The patch this binder covers on its target, an FCD domain-containing protein from Lysobacter, is a helical surface rich in arginine. A phenylalanine and a leucine offer a hydrophobic foothold among the charges, and a polar loop lies alongside.

The target sequence: MHTSSPPLPQRLRDLLHEHPDLIDALTGSLHRAVSQSYGTPPFERAAAALEDALSGFVADARDARDAAEASGDADALLRADERLRLMFAARSRNDGLRDLDELWDYFHAGRQARS

The starting design, a 91-residue minibinder: SAAAEALRALNEVLAELKSRPAVGRHPALIKFAAFLREQSRKLNEAFPSLSPEEQKKALLEYQALIDEFAFRLEEAEWRERRERKRNGGGQ

A model of the two together, with the target as the first chain:
């Protein structure tokens, strides 16, 4: 089995291109999923790791939005709302997670002969 | 075509979102769903007559509306869960 790092889905890289820290965090989550012990199939572990990390980003963004709302700073609230909407989009199965084929292919390279 | 497949995918997303029970519990979501139903009808009807560039722009706008609806819906669902915790917590 080849041991290169699993690719972060292209849509996530596009959505988060201005947030290299978040790309790094997601890449780290994928790397940990690949490196972990067995039991759950690796594609499912990697997909779950992405969903968990993105759910954490949404939760953090909600906390930041609540704090900005409490501060009364309208510009801060707009920025926090925009961030929350971006995290929500990144986690969406219809946007950030809409195409996990690269990730699937990474873990099933020897099995892709099936139609 | 790729554009037709993208339109079908967005229609399916919207249908699933509109089916969620929380939509009916919030007047703002009821109004947004009605607005989206009309926008969806108009777009799907006009879509074959649009140029490729018009189709691309229309799909981006449609996706943005569906994304906004999805966001407001999940926020409403989350606030409902949070309110249940606060009422159960008795602070």
């Amino acid at each position: 089995m080849h041991t290169s790092s699993p690719p972060l889905p292209q849509r996530l890289r596009d959505l988060l291109h201005e947030h290299p820290d978040l790309i790094d965090a997601l890449t780290g989550s994928l790397h940990r999923a690949v490196s972990q012990s067995y039991g759950t199939p690796p594609f499912e572990r990697a997909a779950a790791a992405l969903e968990d990390a993105l759910s954490g980003f949404v939760a953090d963004a909600r906390d930041a939005r609540d704090a900005a709302e409490a501060s009364g700073d309208a510009d801060a609230l707009l920025r926090a709302d925009e961030r929350l909407r971006l995290m929500f989009a990144a986690r969406s199965r219809n946007d950030g997670l809409r195409d996990l084929d690269e990730l699937w292919d990474y873990f099933h390279a020897g099995r892709q002969a099936r139609s | 075509s790729a554009a037709a497949e993208a339109l079908r995918a967005l229609n399916e997303v919207l249908a699933e979102l509109k089916s969620r029970p929380a939509v009916g519990r919030h007047p703002a979501l009821i109004k947004f769903a009605a607005f989206l139903r009309e926008q969806s009808r108009k777009l799907n009807e006009a879509f074959p007559s649009l140029s490729p560039e018009e189709q691309k722009k229309a799909l981006l706008e449609y996706q943005a509306l569906i994304d906004e609806f999805a966001f407001r819906l999940e926020e409403a669902e989350w606030r409902e869960r949070r309110e249940r915790k606060r009422n159960g917590g008795g602070q």

The binder meets this surface mainly through its fourth helix, which carries every position changed below except position 13, on the first helix. Each step alters the binder, beginning from the best design so far. All structures and binding effects here are computed, not measured.

## Step 1: Glu68→Asp

The binder's Glu68 forms a salt bridge with the target's Arg85. Is binding weaker or stronger with Glu68→Asp? Far weaker, the prediction says, and no reliable bound arrangement emerges. Aspartate keeps the charge but is one carbon shorter, so reach may matter here.

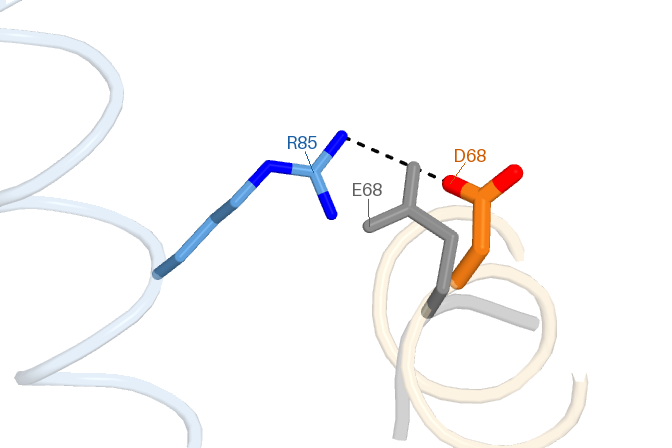
Glu68→Asp beside the target's Arg85, with the old side chain gray, the new one orange and target residues blue. Only one of the repeated predictions is pictured each time, with dashes for its possible hydrogen bonds; the discussion ignores those that don't recur across predictions.

## Step 2: Asp67→Ile and Glu74→Val

Asp67 sits near a like charge, the target's Asp95, while Glu74 pairs with the target's Arg62 and Arg91 and rests against Phe88. How does the design bind with Asp67→Ile and Glu74→Val? Much more weakly in the model, which cannot place it with confidence. Losing the arginine pairings probably outweighs any relief from repulsion, though either change could be responsible.

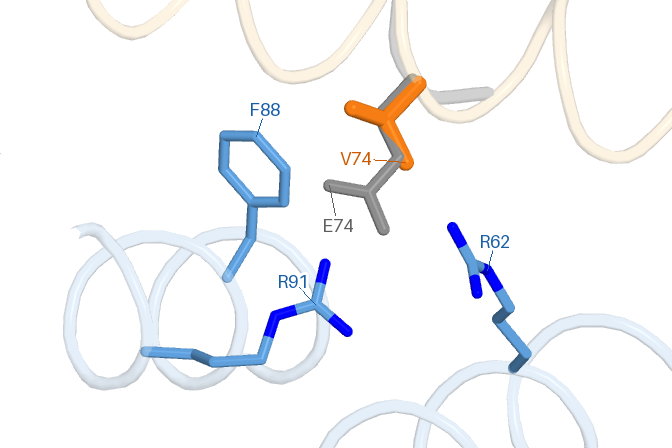
Glu74→Val, overlaid on the earlier pose, with the target's Arg62, Phe88 and Arg91.

## Step 3: Gln63→Ile and Glu74→Gln

Gln63 only grazes the target's Asn94, Asp95 and Arg98, whereas Glu74 bridges its Arg62 and Arg91. What do Gln63→Ile and Glu74→Gln mean for binding? A large predicted loss, with no settled placement. Glutamine has glutamate's size without its charge, which hints that charge matters at 74, but the isoleucine may contribute.

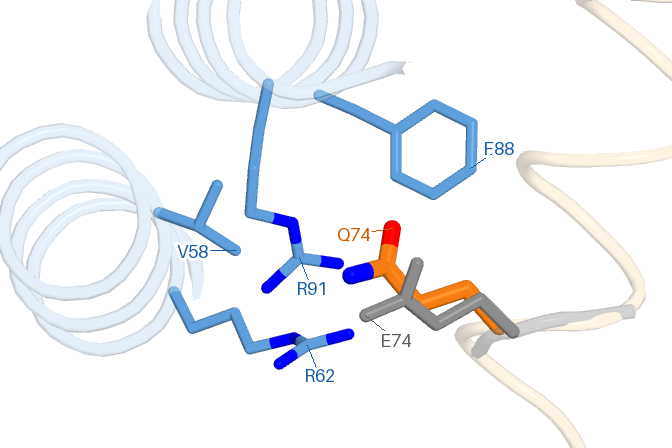
Glu74→Gln, overlaid on the earlier pose, with the target's Val58, Arg62, Phe88 and Arg91.

## Step 4: Val13→Thr and Glu75→Leu

Val13 touches the target's Asn94, and Glu75 forms salt bridges with its Arg62 and Arg65. Do Val13→Thr and Glu75→Leu weaken the interaction? Yes, the computed interaction weakens sharply, and the binder's position becomes uncertain. Leucine cannot balance the arginines' charge, a plausible cause that is not separated from the threonine's effect.

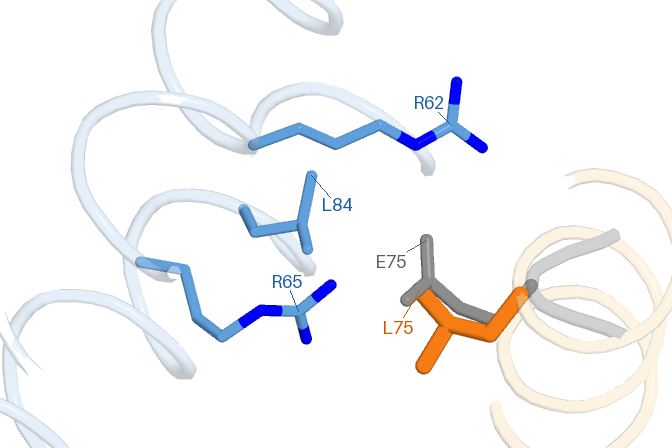
Glu75→Leu, overlaid on the earlier pose, with the target's Arg62, Arg65 and Leu84.

## Step 5: Ala70→Val and Arg82→His

Ala70 lies against the target's Phe88, and Arg82 pairs with its Asp66. Weaker or stronger with Ala70→Val and Arg82→His? Predicted binding is far weaker, without a convincing complex. Branched valine may crowd the ring, and mostly neutral histidine may be a poor partner for the aspartate.

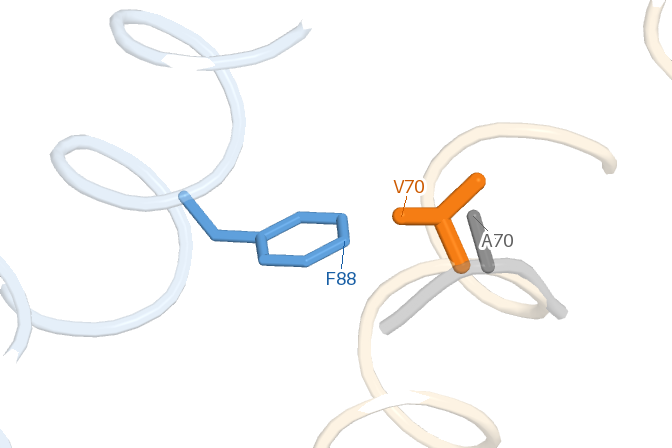
Ala70→Val, overlaid on the earlier pose, with the target's Phe88.

## Step 6: Glu68→Ala and Glu74→Ile

Between them, Glu68 and Glu74 engage the target's Arg85, Arg62 and Arg91. How does a variant with Glu68→Ala and Glu74→Ile compare with the best design so far? It is expected to bind much more weakly, and it finds no dependable position. Nonpolar replacements presumably leave those arginines short of partners.

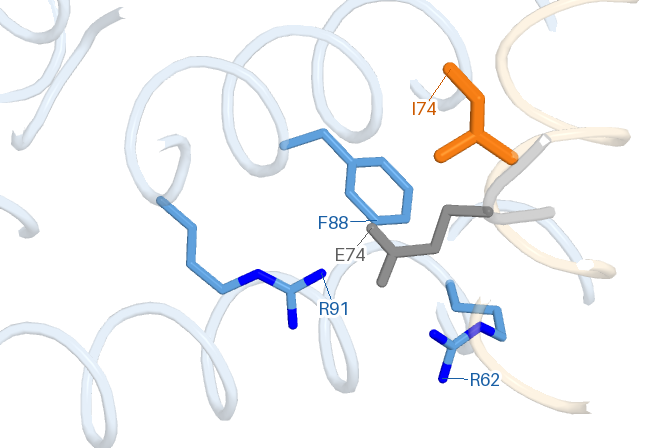
Glu74→Ile with the target's Arg62, Phe88 and Arg91.

## Step 7: Phe71→Tyr and Glu74→Ala

Phe71 nestles against the target's Leu84, Arg85 and Phe88, a helical turn from Glu74 and its salt bridges. What follows from Phe71→Tyr and Glu74→Ala? Greatly reduced binding in the model, with no trustworthy structure to inspect. Alanine removes the charge, and tyrosine's hydroxyl may fit poorly in a hydrophobic spot.

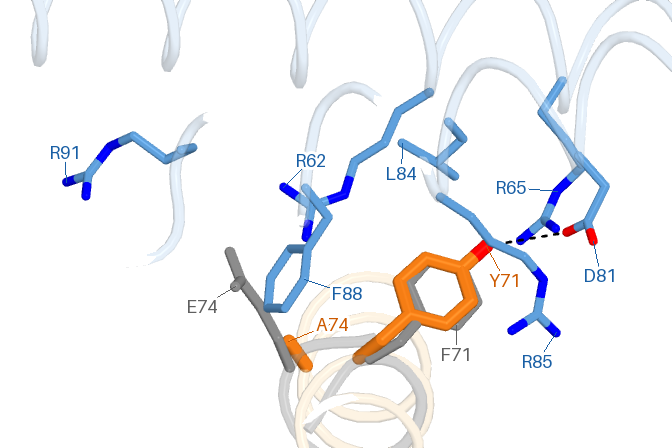
Phe71→Tyr and Glu74→Ala with target residues including Arg62, Leu84, Arg85, Phe88 and Arg91.

## Step 8: Phe71→Tyr and Glu75→Arg

Phe71 covers the hydrophobic foothold, while Glu75 pairs with the target's Arg62 and Arg65. Do Phe71→Tyr and Glu75→Arg loosen the interaction? Yes, severely by prediction, leaving the bound arrangement unresolved. A positive charge facing arginines should be repelled, although the tyrosine may share the blame.

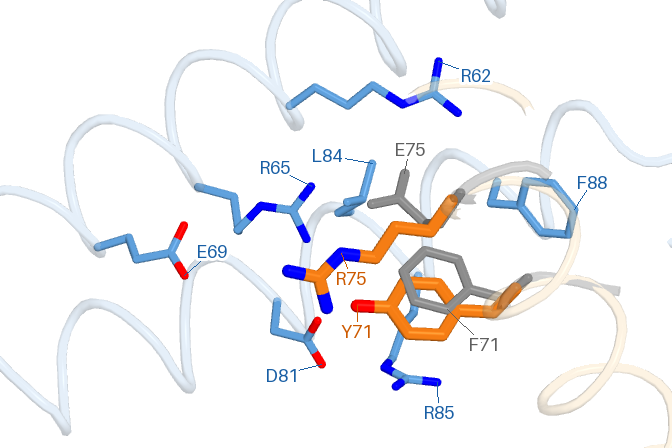
Phe71→Tyr and Glu75→Arg, overlaid on the earlier pose, with target residues including Arg62, Arg65, Leu84 and Phe88.

## Step 9: Trp78→His and Arg82→Lys

Trp78 leans on the target's Arg62, and Arg82 forms a salt bridge with its Asp66. Is the binder weaker or stronger with Trp78→His and Arg82→Lys? Far stronger, as computed, and both changes carry forward.

His78 still touches Arg62 and also contacts Asp66, with a hydrogen bond, while Lys82 preserves the salt bridge. Elsewhere, the binder's Asp67 gains a hydrogen bond to the target's Ser92 and settles against Asn94. A smaller, polar ring may help the helix seat better, but the credit belongs to the pair.

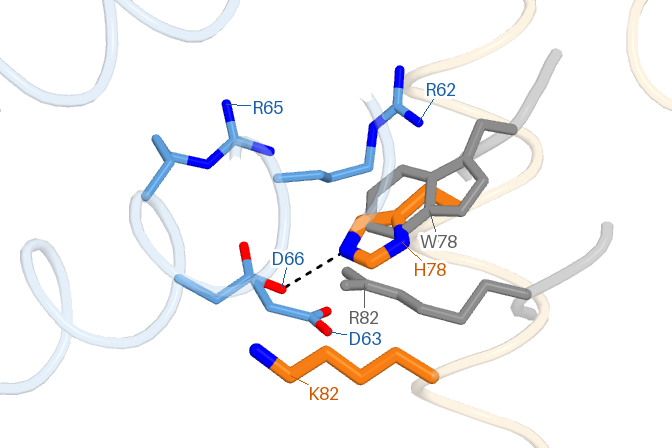
Trp78→His and Arg82→Lys with the target's Arg62, Asp63, Arg65 and Asp66.

## Step 10: Asp67→Pro and Phe71→Leu

Asp67 now hydrogen-bonds to the target's Ser92 and Asn94, and Phe71 still meets its Leu84, Arg85 and Phe88. How does the design bind with Asp67→Pro and Phe71→Leu? Much more weakly, according to the prediction, and without a clear docking position. Proline tends to disrupt helices, and leucine may cover the foothold less well than a ring.

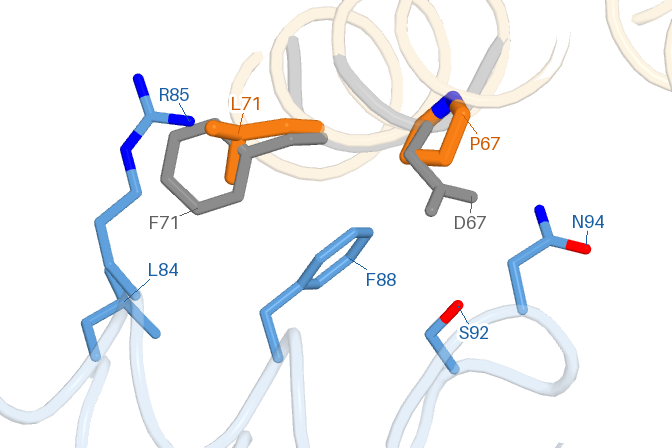
Asp67→Pro and Phe71→Leu, overlaid on the earlier pose, with the target's Leu84, Arg85, Phe88, Ser92 and Asn94.

## Step 11: Gln63→Asp and Glu68→Tyr

Gln63 now rests against the target's Asn94, and Glu68 pairs with its Arg85. What is the effect of Gln63→Asp and Glu68→Tyr? Modelled binding drops steeply, and no credible complex forms. Losing the Arg85 salt bridge would fit step 1, though the new aspartate could also hurt.

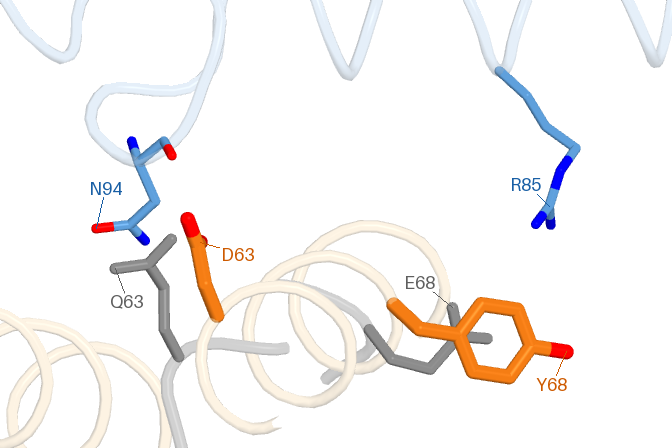
Gln63→Asp and Glu68→Tyr with the target's Arg85 and Asn94.

## Step 12: Lys82→His

Lys82 holds the salt bridge to the target's Asp66. Does Lys82→His weaken the interaction? Yes, it is predicted to. His82 makes no lasting contact with the target, suggesting that this position needs a long, positively charged side chain.

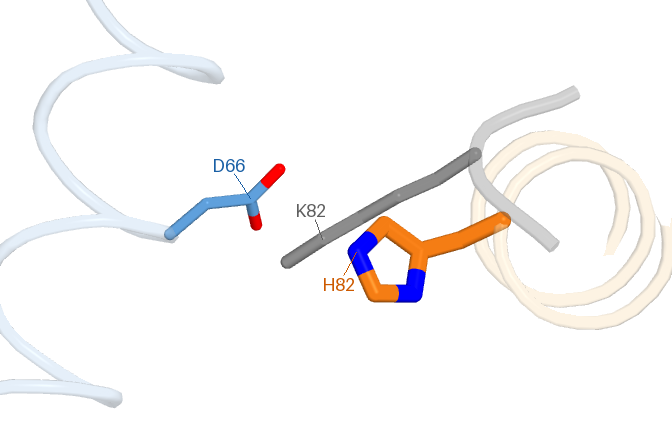
Lys82→His with the target's Asp66.

## Step 13: Gln63→Gly

Gln63 lies against Asn94 in the target's loop. Weaker or stronger with Gln63→Gly? Stronger in the model, so the glycine stays. Its backbone hydrogen-bonds to Asn94. Removing the side chain may let the loop approach more closely, offsetting glycine's usual cost in a helix.

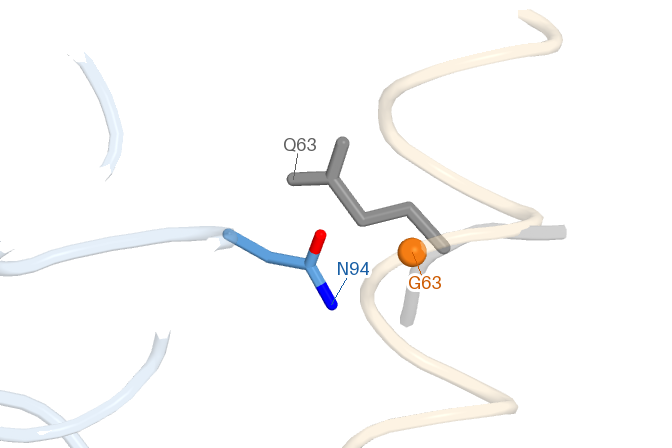
Gln63→Gly with the target's Asn94.

## Step 14: Ala70→Tyr and Phe71→Asp

Ala70 and Phe71 both touch the target's Phe88, and Phe71 also reaches its Leu84 and Arg85. How does the variant with Ala70→Tyr and Phe71→Asp bind? It is computed to bind far more weakly than the best design so far.

Tyr70 lies against the target's Arg91, while Asp71 touches Phe88 and makes a salt bridge and backbone hydrogen bond with Arg62. The binder's Gly63 and Asp67 lose hold of the target's Asn94. The helix seems to shift, gaining a charge pair at the expense of hydrophobic and loop contacts.

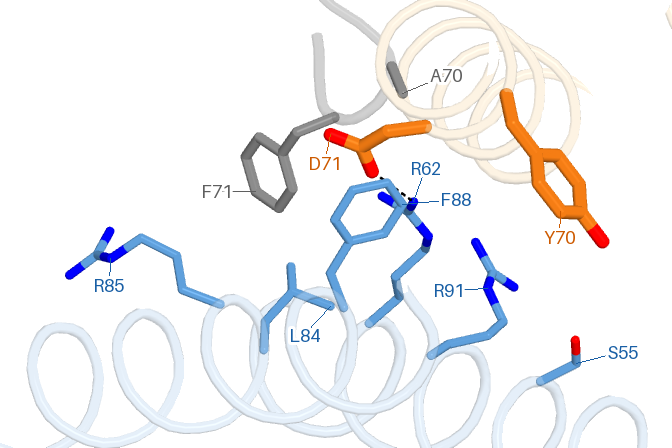
Ala70→Tyr and Phe71→Asp with target residues including Arg62, Leu84, Arg85, Phe88 and Arg91.

## Step 15: Val13→Gln and Leu60→Ile

In the best design so far, neither Val13 nor Leu60 touches the target consistently. What do Val13→Gln and Leu60→Ile do to binding? They enhance it, by prediction, and both are kept.

Gln13 rests against the target's Arg93 and hydrogen-bonds to Asn94. Ile60 makes no steady contact, and Gly63 loses its backbone bond to Asn94. Glutamine's longer, polar reach is the likelier explanation, but neither change is tested alone.

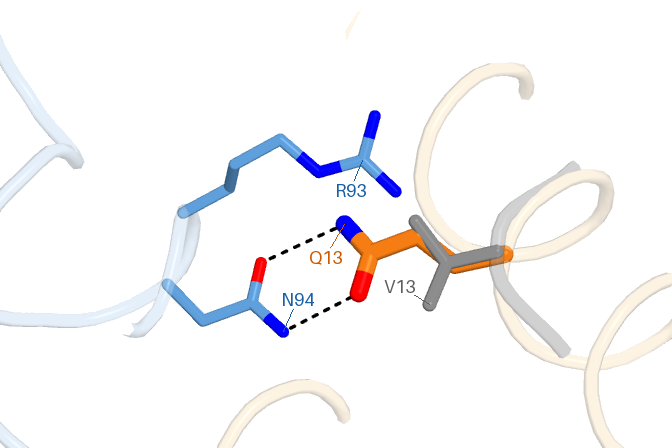
Val13→Gln with the target's Arg93 and Asn94.

## Step 16: Glu74→Asp and Glu75→Lys

Glu74 and Glu75 share the target's Arg62 and reach its Arg91 and Arg65, respectively. Do Glu74→Asp and Glu75→Lys weaken the interaction? Yes, the modelled interaction is weaker.

Asp74 keeps Arg62 and Phe88 but loses Arg91. Lys75 pairs with the target's Asp81, yet sits near the like charges of Arg65 and Arg85. Elsewhere, the binder's Lys82 gains the target's Glu69, Asp67 nears the target's Asp95, and Gln13 and Ala70 slip off its Arg93 and Phe88. The new salt bridges may only partly repay these losses.

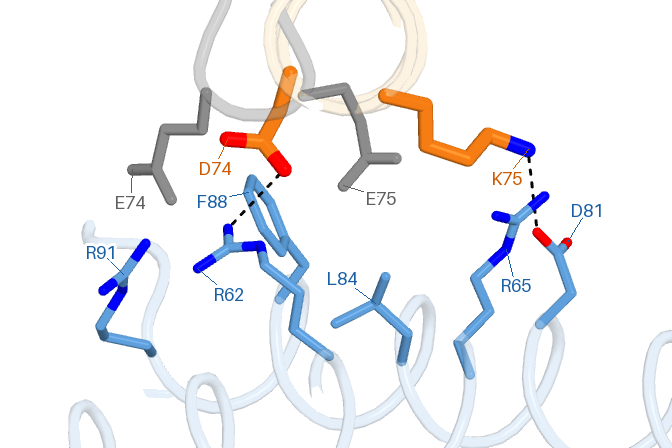
Glu74→Asp and Glu75→Lys with target residues including Arg62, Arg65, Asp81, Phe88 and Arg91.

## Step 17: His78→Gly

His78 touches the target's Arg62 and Asp66, hydrogen-bonding to the latter. Is binding weaker or stronger with His78→Gly? Far weaker in the prediction. Gly78 has no stable contact with the target, so the ring's interactions appear important, and glycine may also loosen the helix.

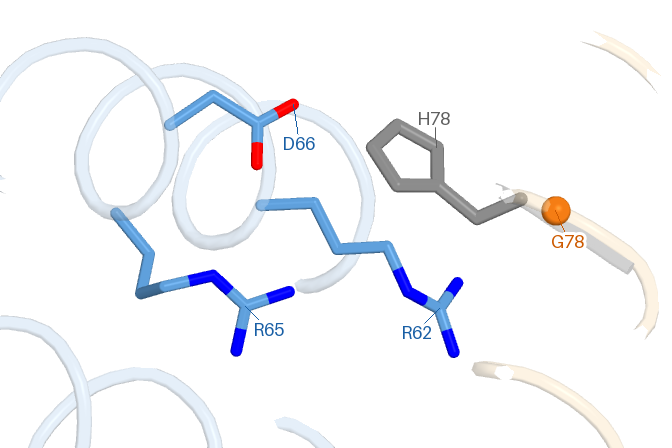
His78→Gly with the target's Arg62, Arg65 and Asp66.

## Step 18: Asp67→His

Asp67 hydrogen-bonds to Ser92 and Asn94 in the target's loop. How does the Asp67→His variant bind by comparison? Much more weakly, as modelled. His67 lies against the target's Phe88 and Ala89 instead, contacts that apparently cannot replace the hydrogen bonds.

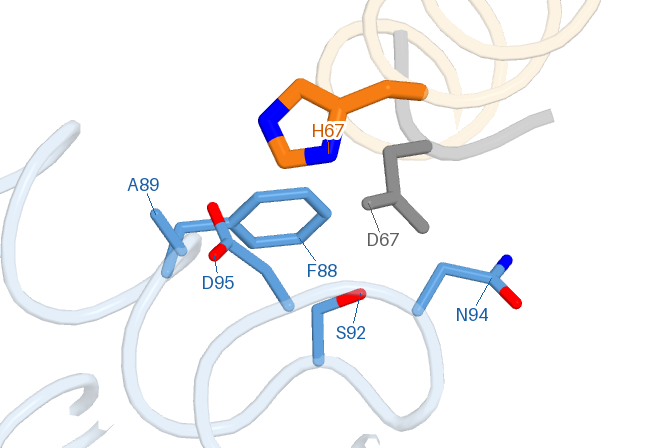
Asp67→His with the target's Phe88, Ala89, Ser92, Asn94 and Asp95.

## Step 19: Phe71→Asp and Glu74→Thr

Phe71 covers the target's Leu84, Arg85 and Phe88, and Glu74 spans its Arg62 and Arg91. What is the consequence of Phe71→Asp and Glu74→Thr? Sharply reduced predicted binding.

Asp71 still touches Phe88 and pairs with Arg62, to which Thr74 hydrogen-bonds. The binder's Gln13, Glu68 and Ala70 lose the target's Arg93, Arg85 and Phe88, respectively. As in step 14, a new salt bridge seems poor compensation for the wider disruption.

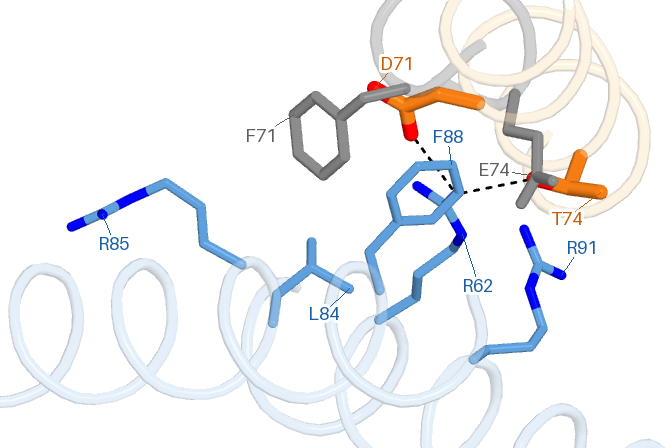
Phe71→Asp and Glu74→Thr with the target's Arg62, Leu84, Arg85, Phe88 and Arg91.

## What this target wants

The best design overall comes from step 15 and carries Val13→Gln, Leu60→Ile, Gln63→Gly, Trp78→His and Arg82→Lys. It is predicted to bind far better than the start, with a confidently modelled interface.

Its sequence: SAAAEALRALNEQLAELKSRPAVGRHPALIKFAAFLREQSRKLNEAFPSLSPEEQKKALIEYGALIDEFAFRLEEAEHRERKERKRNGGGQ

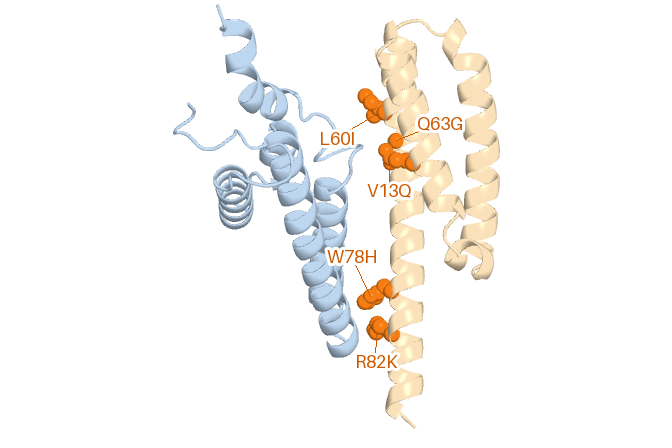
The final complex, with the target pale blue, the binder pale orange and side chains that differ from the start as orange spheres.

The predictions favor a small hydrophobic center flanked by acids. The binder's Ala70 and Phe71 cover the target's Phe88, while glutamates at 68, 74 and 75 engage its Arg85, Arg62, Arg91 and Arg65. Of these binder positions, only 68 is tested alone, so the case for the others rests on paired changes.

At the edges, they favor polar side chains of suitable reach. Histidine at 78 and lysine at 82 meet the target's Asp66, and aspartate at 67 and glutamine at 13 hydrogen-bond to its loop, with glycine preferred over glutamine at 63.

They disfavor shortening, neutralizing or reversing the glutamates, adding bulk at 70, replacing the phenylalanine at 71, stripping the side chain from 78, and placing histidine at 67 or 82.